# Designing a minibinder for the UPF0435 protein EBO34_06720

The site on EBO34_06720, a UPF0435 protein from Bacillales, posed a problem of mixed chemistry. A loop offered hydrophobic side chains among backbone groups that need hydrogen bonds, while a neighbouring helix interspersed nonpolar and charged residues. A binder had to cover the greasy surface without stranding those polar groups away from water.

Target sequence: MNLDQKTEENINIMLDEIKQKLQIVNAGAIKAEAFDLNKYDDLKDIHAYVMSKDNFSVNEMDGIVSELGQMRK

Starting minibinder, 78 residues: SAERERAIDENADDIMKLLGLKDPKVKEIIYRNLSEALDNGGPEYDFSKSSELLTLEPELRERIIVQMKAFLIGYPPQ

In silico complex, binder last:
């Protein structure tokens, strides 16, 4: 998967993988259309961080979710 | 609206299922707090001041809050 291109498809992929990894139940949550494209590189950084770990504390999950919320348009 | 109420209800049910919760009072707390949050800033709503959520065990409360925030980030769906 090539995440170097700033596309809505790549944003949806990263969001889906983050939601799955954090066990977030709302599958219809943020879609790429609502995401601020200027925050693409920030999303990539969060995605890489989340995919690099096996376990997350509640505090870590809360911080990640809050940061994602700040990236909406 | 009926669409909003259904989305909240479905998300509350999903949270209950994920966390193994069966007490309908807990679902009512989730429902009311999601509804309140949607009226008062959405994802930026401050759940720390909810007296209803404070009745829950701290770890459970924080897990529920993570799920509610995730819903609020995505609502309304595109």
């Amino acid at each position: 998967m090539n995440l170097d291109q700033k596309t809505e498809e790549n944003i949806n992929i990263m969001l889906d993988e983050i939601k799955q990894k954090l066990q977030i139940v709302n599958a219809g949550a943020i879609k790429a259309e609502a995401f601020d494209l200027n925050k693409y590189d920030d999303l990539k950084d969060i995605h890489a961080y989340v995919m690099s770990k096996d376990n997350f504390s509640v505090n870590e999950m809360d911080g990640i979710v809050s940061e994602l919320g700040q990236m909406r348009k | 609206s009926a669409e909003r109420e259904r989305a909240i209800d479905e998300n509350a049910d999903d949270i209950m299922k994920l966390l193994g919760l069966k007490d309908p009072k807990v679902k009512e707390i989730i429902y009311r707090n999601l509804s309140e949050a949607l009226d008062n800033g959405g994802p930026e709503y401050d759940f720390s001041k909810s007296s209803e959520l404070l009745t829950l065990e701290p770890e459970l409360r924080e897990r529920i809050i993570v799920q509610m925030k995730a819903f609020l980030i995505g609502y309304p769906p595109q």

All structures and outcomes here were computed, not measured, and real binding may differ.

The binder's third helix initially lay across the target loop (Q23 to I30) and the target helix (V58 to Q70), reaching target R72 just beyond. Its first helix met target V25. Below, target residues are labelled as such, and all others belong to the binder.

## 1. I15→F/L18→G/Y75→L

In the first helix, L18 rested on target V25 and I15 grazed it, while Y75 in the tail brushed target R72. Predicted binding was essentially unchanged, and the starting design stayed. F15 now packed against target V25, perhaps compensating for the missing leucine, and the L75 backbone hydrogen-bonded to target R72.

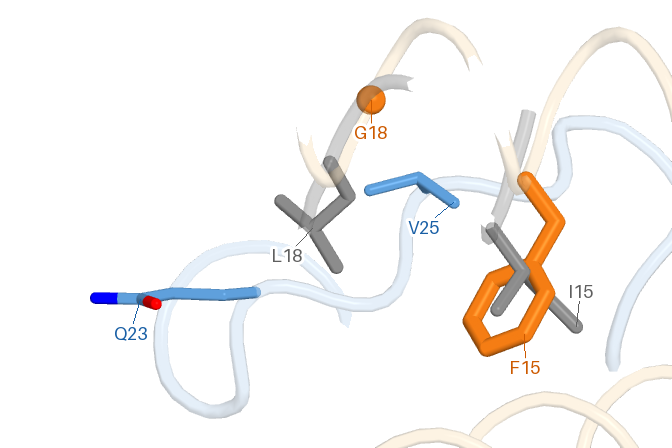
L18→G and I15→F near target Q23 and V25, with old side chains gray, new ones orange and target residues blue. The close-ups each come from a single predicted structure, whose polar contacts are dashed; the discussion ignores those that don't recur across predictions.

## 2. D14→L/Q67→L

D14 lay against target V25, and Q67 in the third helix hydrogen-bonded to the backbone of target Q23 and V25. By the model, this variant was less likely to bind than the start. No reliable pose emerged. A leucine side chain cannot make those hydrogen bonds, a plausible cause, although neither edit was tested alone.

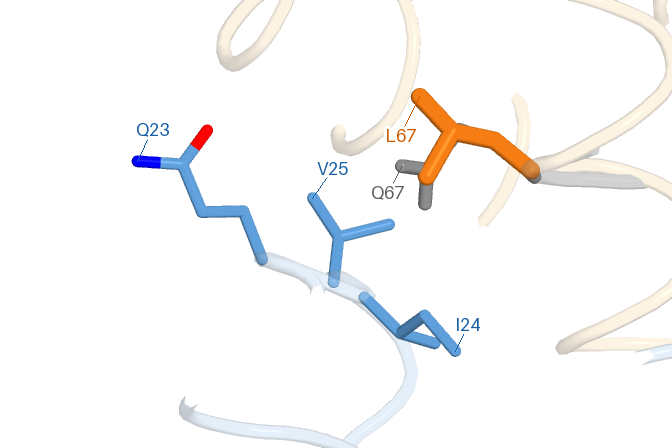
Q67→L laid onto the earlier design's pose, beside target Q23, I24 and V25.

## 3. R63→N/F71→N/I73→T

Along the third helix, R63 touched target V58, F71 touched target N26, and I73 nestled among target I30, V65, L68, G69 and R72. The variant was inferior to the start by the score, and its placement was uncertain. The smaller, polar replacements probably removed too much nonpolar packing surface.

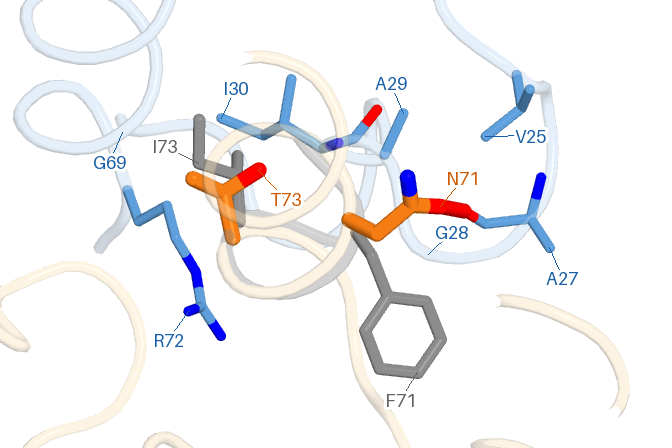
I73→T and F71→N with target V25, A29, I30, G69 and R72.

## 4. F71→Y/I73→R/Y75→R

F71 had leaned on target N26, I73 had occupied the hydrophobic patch around target I30, and Y75 had skimmed target R72. These edits were expected to reduce affinity greatly. The model found no dependable arrangement. Arginine at 73 may have forced a charge into that patch, and either new arginine could have repelled target R72.

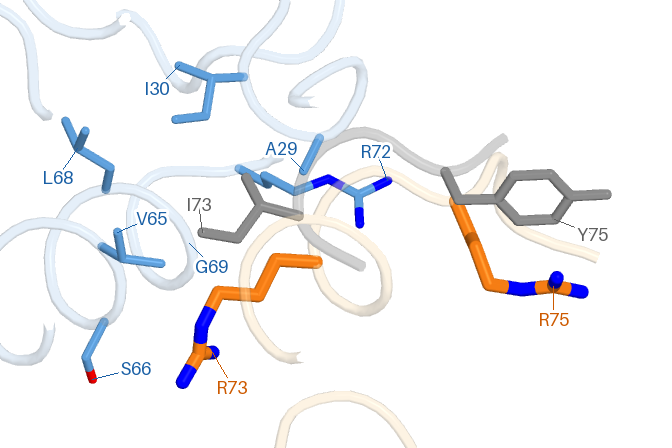
I73→R and Y75→R with target I30, V65, L68, G69 and R72.

## 5. K69→R/A70→R/G74→S

In the third helix, K69 formed a salt bridge with target D62 and a hydrogen bond with target S66. A70 sat on target I24, and G74 lay lightly against target G28 to I30 and R72. Binding was predicted to weaken sharply, with no trustworthy pose. Crowding from arginine in an alanine's space was one possible cause.

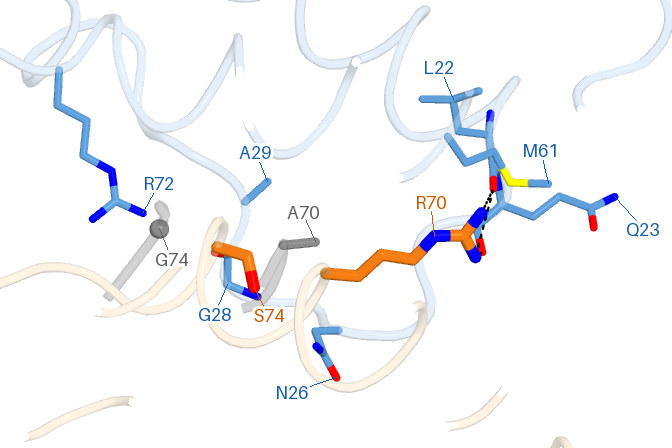
A70→R and G74→S with target L22, Q23, N26, G28, A29 and M61.

## 6. D14→A

D14 in the first helix held an acidic side chain against hydrophobic target V25. The edit was expected to enhance affinity, and this became the best design so far. A14 kept the contact, although K69 lost its bond to target S66 and I73 its packing with target R72. Alanine probably avoided the cost of stripping water from a carboxylate beside a valine.

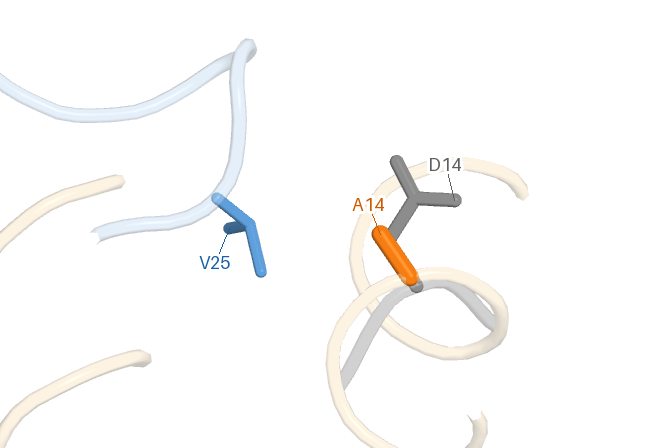
D14→A beside target V25.

## 7. R63→E/K69→I

R63 lay along target V58, and K69 paired with target D62. The variant was far inferior by the score to the best design so far and could not be placed with confidence. Removing two positive charges and adding a negative one likely suited the acidic surroundings of target D62 poorly.

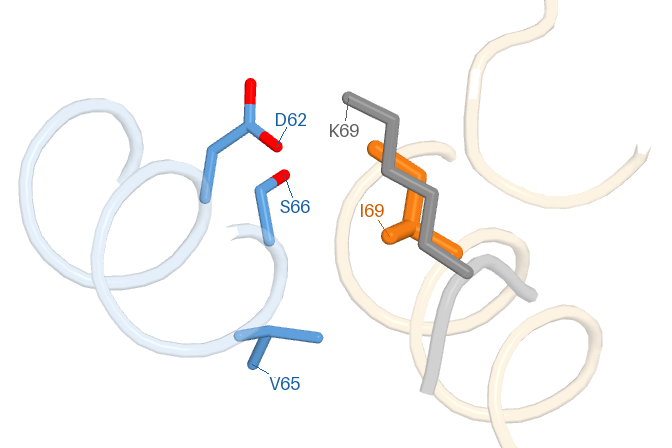
K69→I with target D62, V65 and S66.

## 8. N11→Q/L72→I/I73→V

N11 in the first helix grazed target V25, L72 in the third grazed target R72, and I73 contacted target A29, I30, V65 and G69. Expected affinity stayed about level, so the edits were not kept. Q11 hydrogen-bonded to the backbone of target V25, and the I72 and V73 backbones to target R72, but V73 packed only against target G69. New polar contacts may have offset thinner packing.

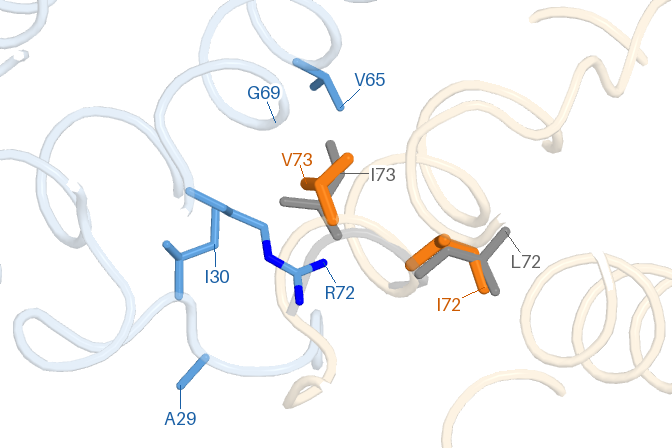
I73→V and L72→I with target A29, I30, V65, G69 and R72.

## 9. L18→P

L18 covered target V25 from the first helix. Proline there was predicted to weaken binding. P18 still packed against the same valine, so the contacts did not explain the decline. Proline lacks the amide hydrogen that helices rely on and may have destabilized the binder itself.

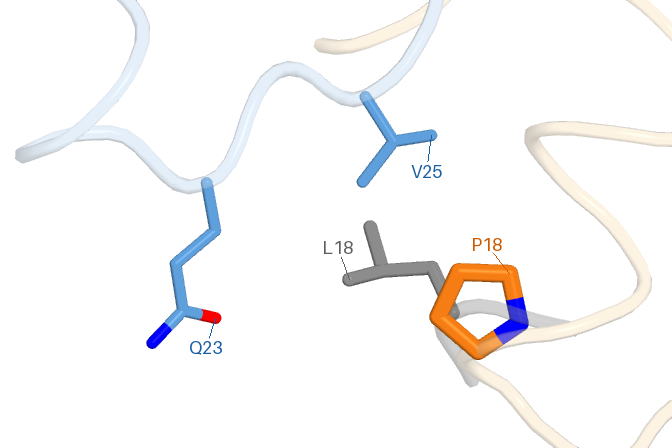
L18→P beside target Q23 and V25.

## 10. E62→L/I73→M/G74→V

In the third helix, E62 just reached target V58, I73 filled the hydrophobic patch, and G74 skirted target A29 and I30. The model rated this variant less likely to bind. L62 packed against target V58 and V74 against target A29 and I30, while M73 packed only against target L68. The added bulk at 74 may have displaced its neighbour from the patch.

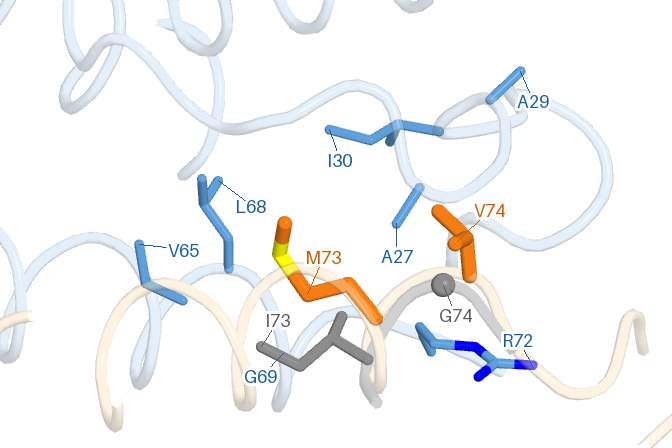
I73→M and G74→V with target A29, I30, V65, L68, G69 and R72.

## 11. K69→D/A70→S/F71→M

K69 supplied the salt bridge to target D62, A70 rested on target I24, and F71 brushed target G28. A large loss of affinity was expected, and no convincing complex emerged. D69 would have set one acid against another, and S70 a hydroxyl against a hydrophobic side chain. Either could have contributed.

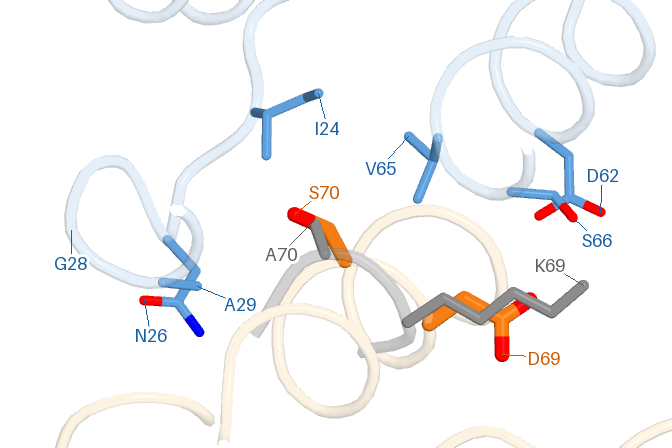
A70→S and K69→D with target I24, N26, D62, V65 and S66.

## 12. N11→Q/L72→I

N11 and L72 had only glancing contacts, with target V25 and R72 respectively. This pair was superior by the score and joined D14→A in the best design so far. Both new residues remained peripheral, but E62 gained packing with target V58, I73 with target L68, and K69 recovered its bond to target S66. The benefit may therefore have been indirect. Comparison with variant 8 suggested that I73→V had cancelled it in that background.

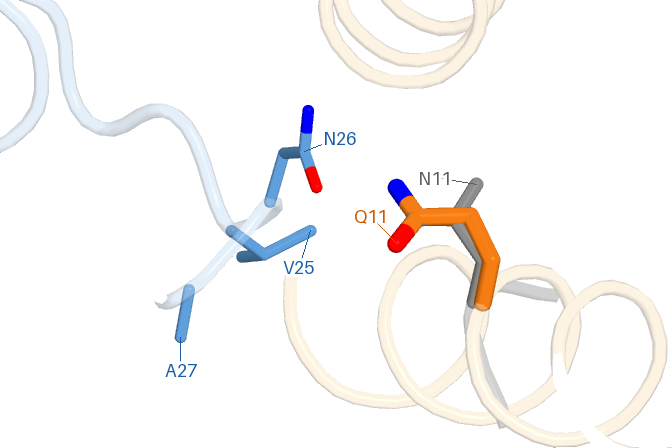
N11→Q near target V25, N26 and A27.

## 13. Q11→N/E62→F/K69→Y

Q11 skimmed target V25 and N26, E62 lay on target V58, and K69 engaged target D62 and S66. By the model, the variant was much less likely to bind, and its pose was unresolved. Tyrosine cannot replace lysine's charge, making the salt bridge a likely casualty, although the other edits may have shared responsibility.

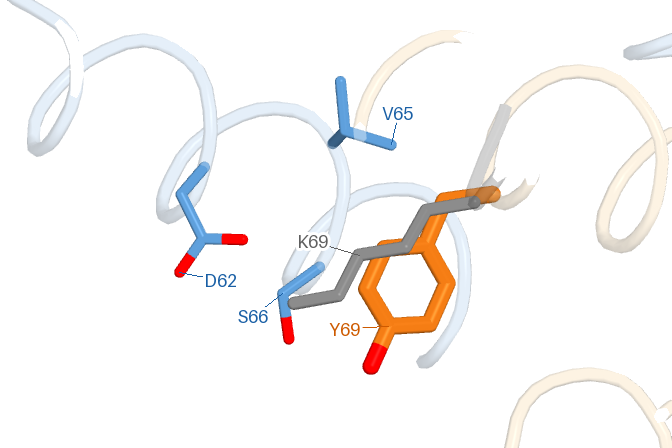
K69→Y with target D62, V65 and S66.

## 14. L18→K/P43→V/P77→S

L18 packed against target V25, while the loop prolines P43 and P77 only grazed target R72. The edits were predicted to strengthen binding, and all three were carried forward. K18 spanned target Q23 and V25, whereas V43 and S77 stayed at the margin. Lysine's long hydrocarbon stem and polar tip plausibly suited this rim, but removing the prolines may also have helped.

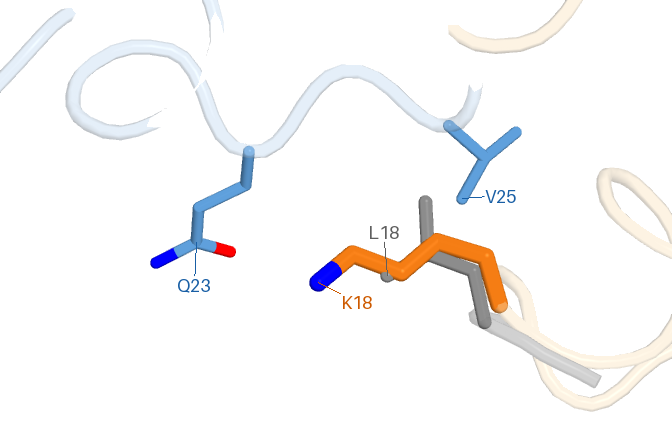
L18→K beside target Q23 and V25.

## 15. K18→R/E62→S

K18 lay across target Q23 and V25, and E62 touched target V58 close to the like charge of target D62. The score hardly distinguished this variant from the best design so far, which was retained. R18 preserved the packing and added a hydrogen bond to the backbone of target Q23, while S62 still met target V58. The contacts left unexplained why an extra bond and one less acid brought no gain.

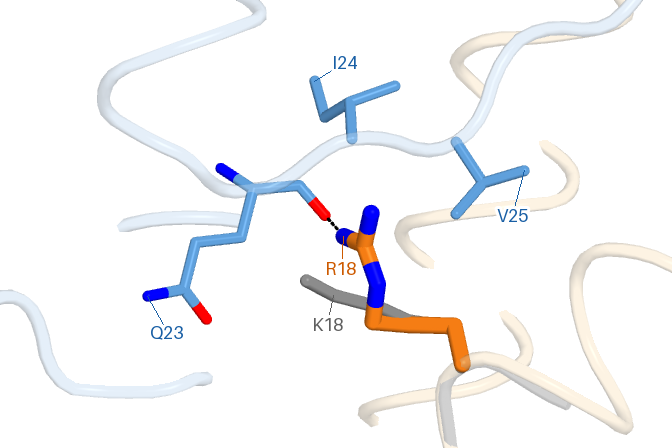
K18→R beside target Q23, I24 and V25.

## 16. K17→A/E28→Q/I73→V

K17 and E28, in the first and second helices, had no lasting target contact, whereas I73 touched target I30, V65, L68, G69 and R72. No appreciable change in affinity was predicted, and the edits were dropped. V73 retained packing with target I30, L68 and G69 and the backbone bond to target R72. Valine apparently covered enough of the patch in this background.

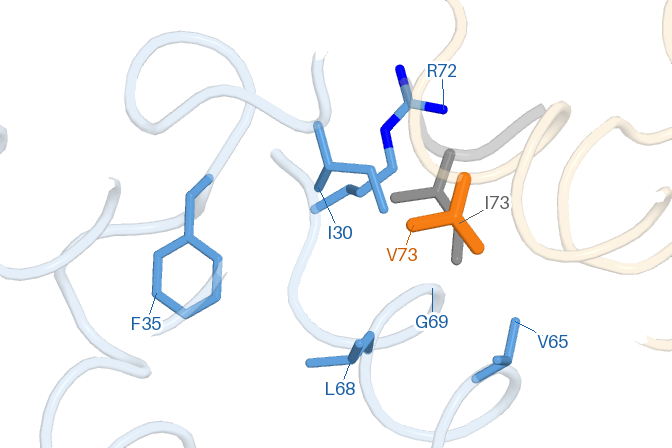
I73→V with target I30, F35, V65, L68, G69 and R72.

## 17. V66→Y

V66 in the third helix fitted against target M61 and D62. This single edit was predicted to weaken binding severely. Y66 packed against target I24 and M61 and hydrogen-bonded to the backbone of target L22, but K69 lost its bond to target S66. Despite its new contacts, the ring was probably too large for the helix to seat well.

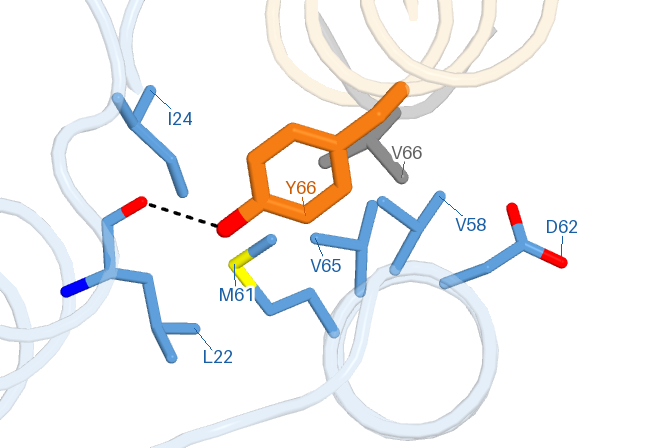
V66→Y with target L22, I24, V58, M61, D62 and V65.

## 18. A14→Y/I73→V/G74→L

A14 touched target V25, I73 occupied the hydrophobic patch, and G74 bordered target A29 and I30. The result was far inferior by the score. Y14 hydrogen-bonded to the backbone of target Q23, and L74 reached target K19 and I24. However, Q67 and Q11 lost bonds to the backbone of target Q23 and V25 respectively, and K18 no longer packed against target V25. Since V73 had been tolerated earlier, the two bulky replacements were the likelier source of disruption.

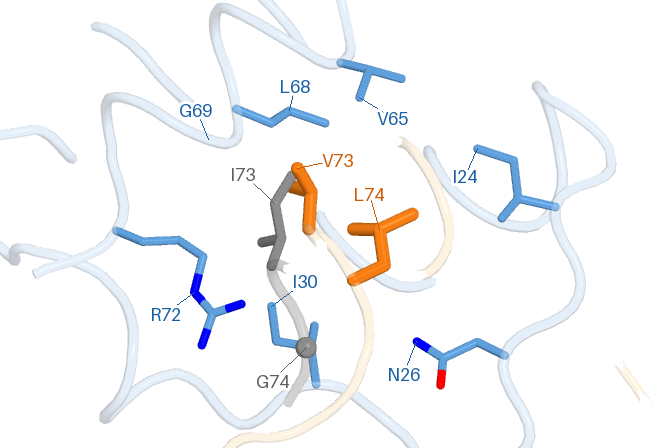
I73→V and G74→L with target I24, N26, I30, V65, L68 and G69.

## 19. L19→F/E62→Q/I73→V

L19 in the first helix had no persistent target contact, E62 sat on target V58 near target D62, and I73 held the hydrophobic patch. Together the edits were expected to enhance affinity, and they were kept. Q62 retained its packing and hydrogen-bonded to target N59, V73 contacted target I30, L68 and G69, and V43 settled against target G69. Replacing charge repulsion with a hydrogen bond was a plausible explanation, although F19, still off the interface, might have helped through the binder's fold.

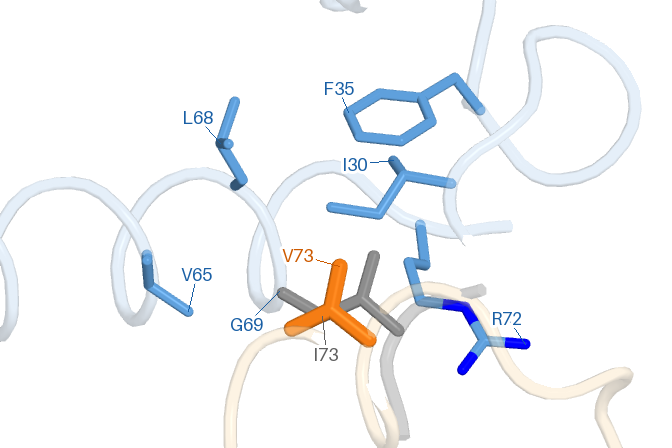
I73→V among target I30, F35, V65, L68, G69 and R72.

## The resulting design

Variant 19 was the best overall, far superior to the start by the score and with a confidently predicted interface. It carried N11→Q/D14→A/L18→K/L19→F/P43→V/E62→Q/L72→I/I73→V/P77→S.

Final sequence: SAERERAIDEQADAIMKKFGLKDPKVKEIIYRNLSEALDNGGVEYDFSKSSELLTLEPELRQRIIVQMKAFIVGYPSQ

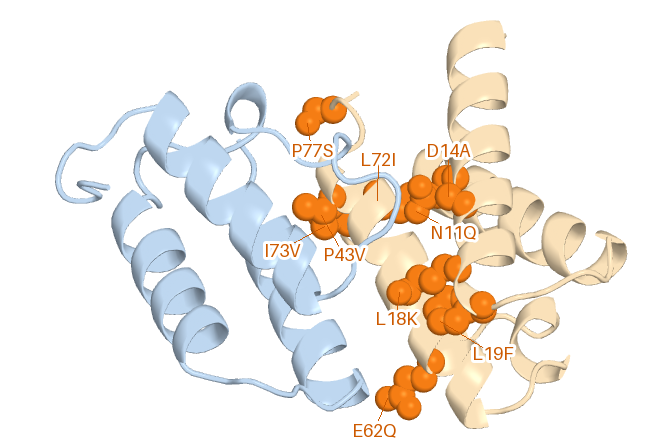
The final complex, with the target pale blue, the binder pale orange and side chains that differ from the start as orange spheres.

## What this target wants from a binder

The predictions favored a closely fitted third helix, with compact hydrophobic residues between polar anchors. V66 met target M61 and D62, A70 met target I24, and isoleucine or valine at 73 covered target I30, L68 and G69 while its backbone bonded to target R72. Q67 satisfied the target loop's backbone, and K69 paired with target D62 and S66. Every variant that replaced either anchor fared worse, although each included other edits.

Around the rim, the predictions favored a small nonpolar residue at 14 against target V25, a long basic residue at 18 across target Q23 and V25, and glutamines at 11 and 62 for hydrogen bonds to target N26 and N59. Of these preferences, only alanine at 14 was isolated by a single edit.

The clearest things to avoid were tyrosine at 66 and proline at 18. Combined edits also argued against enlarging A70 or G74, placing polar or charged residues at 73, and adding acids near target D62. Bulky residues often made new contacts while predicted binding fell, so preserving the fit of the third helix appeared to matter more than reaching additional surface.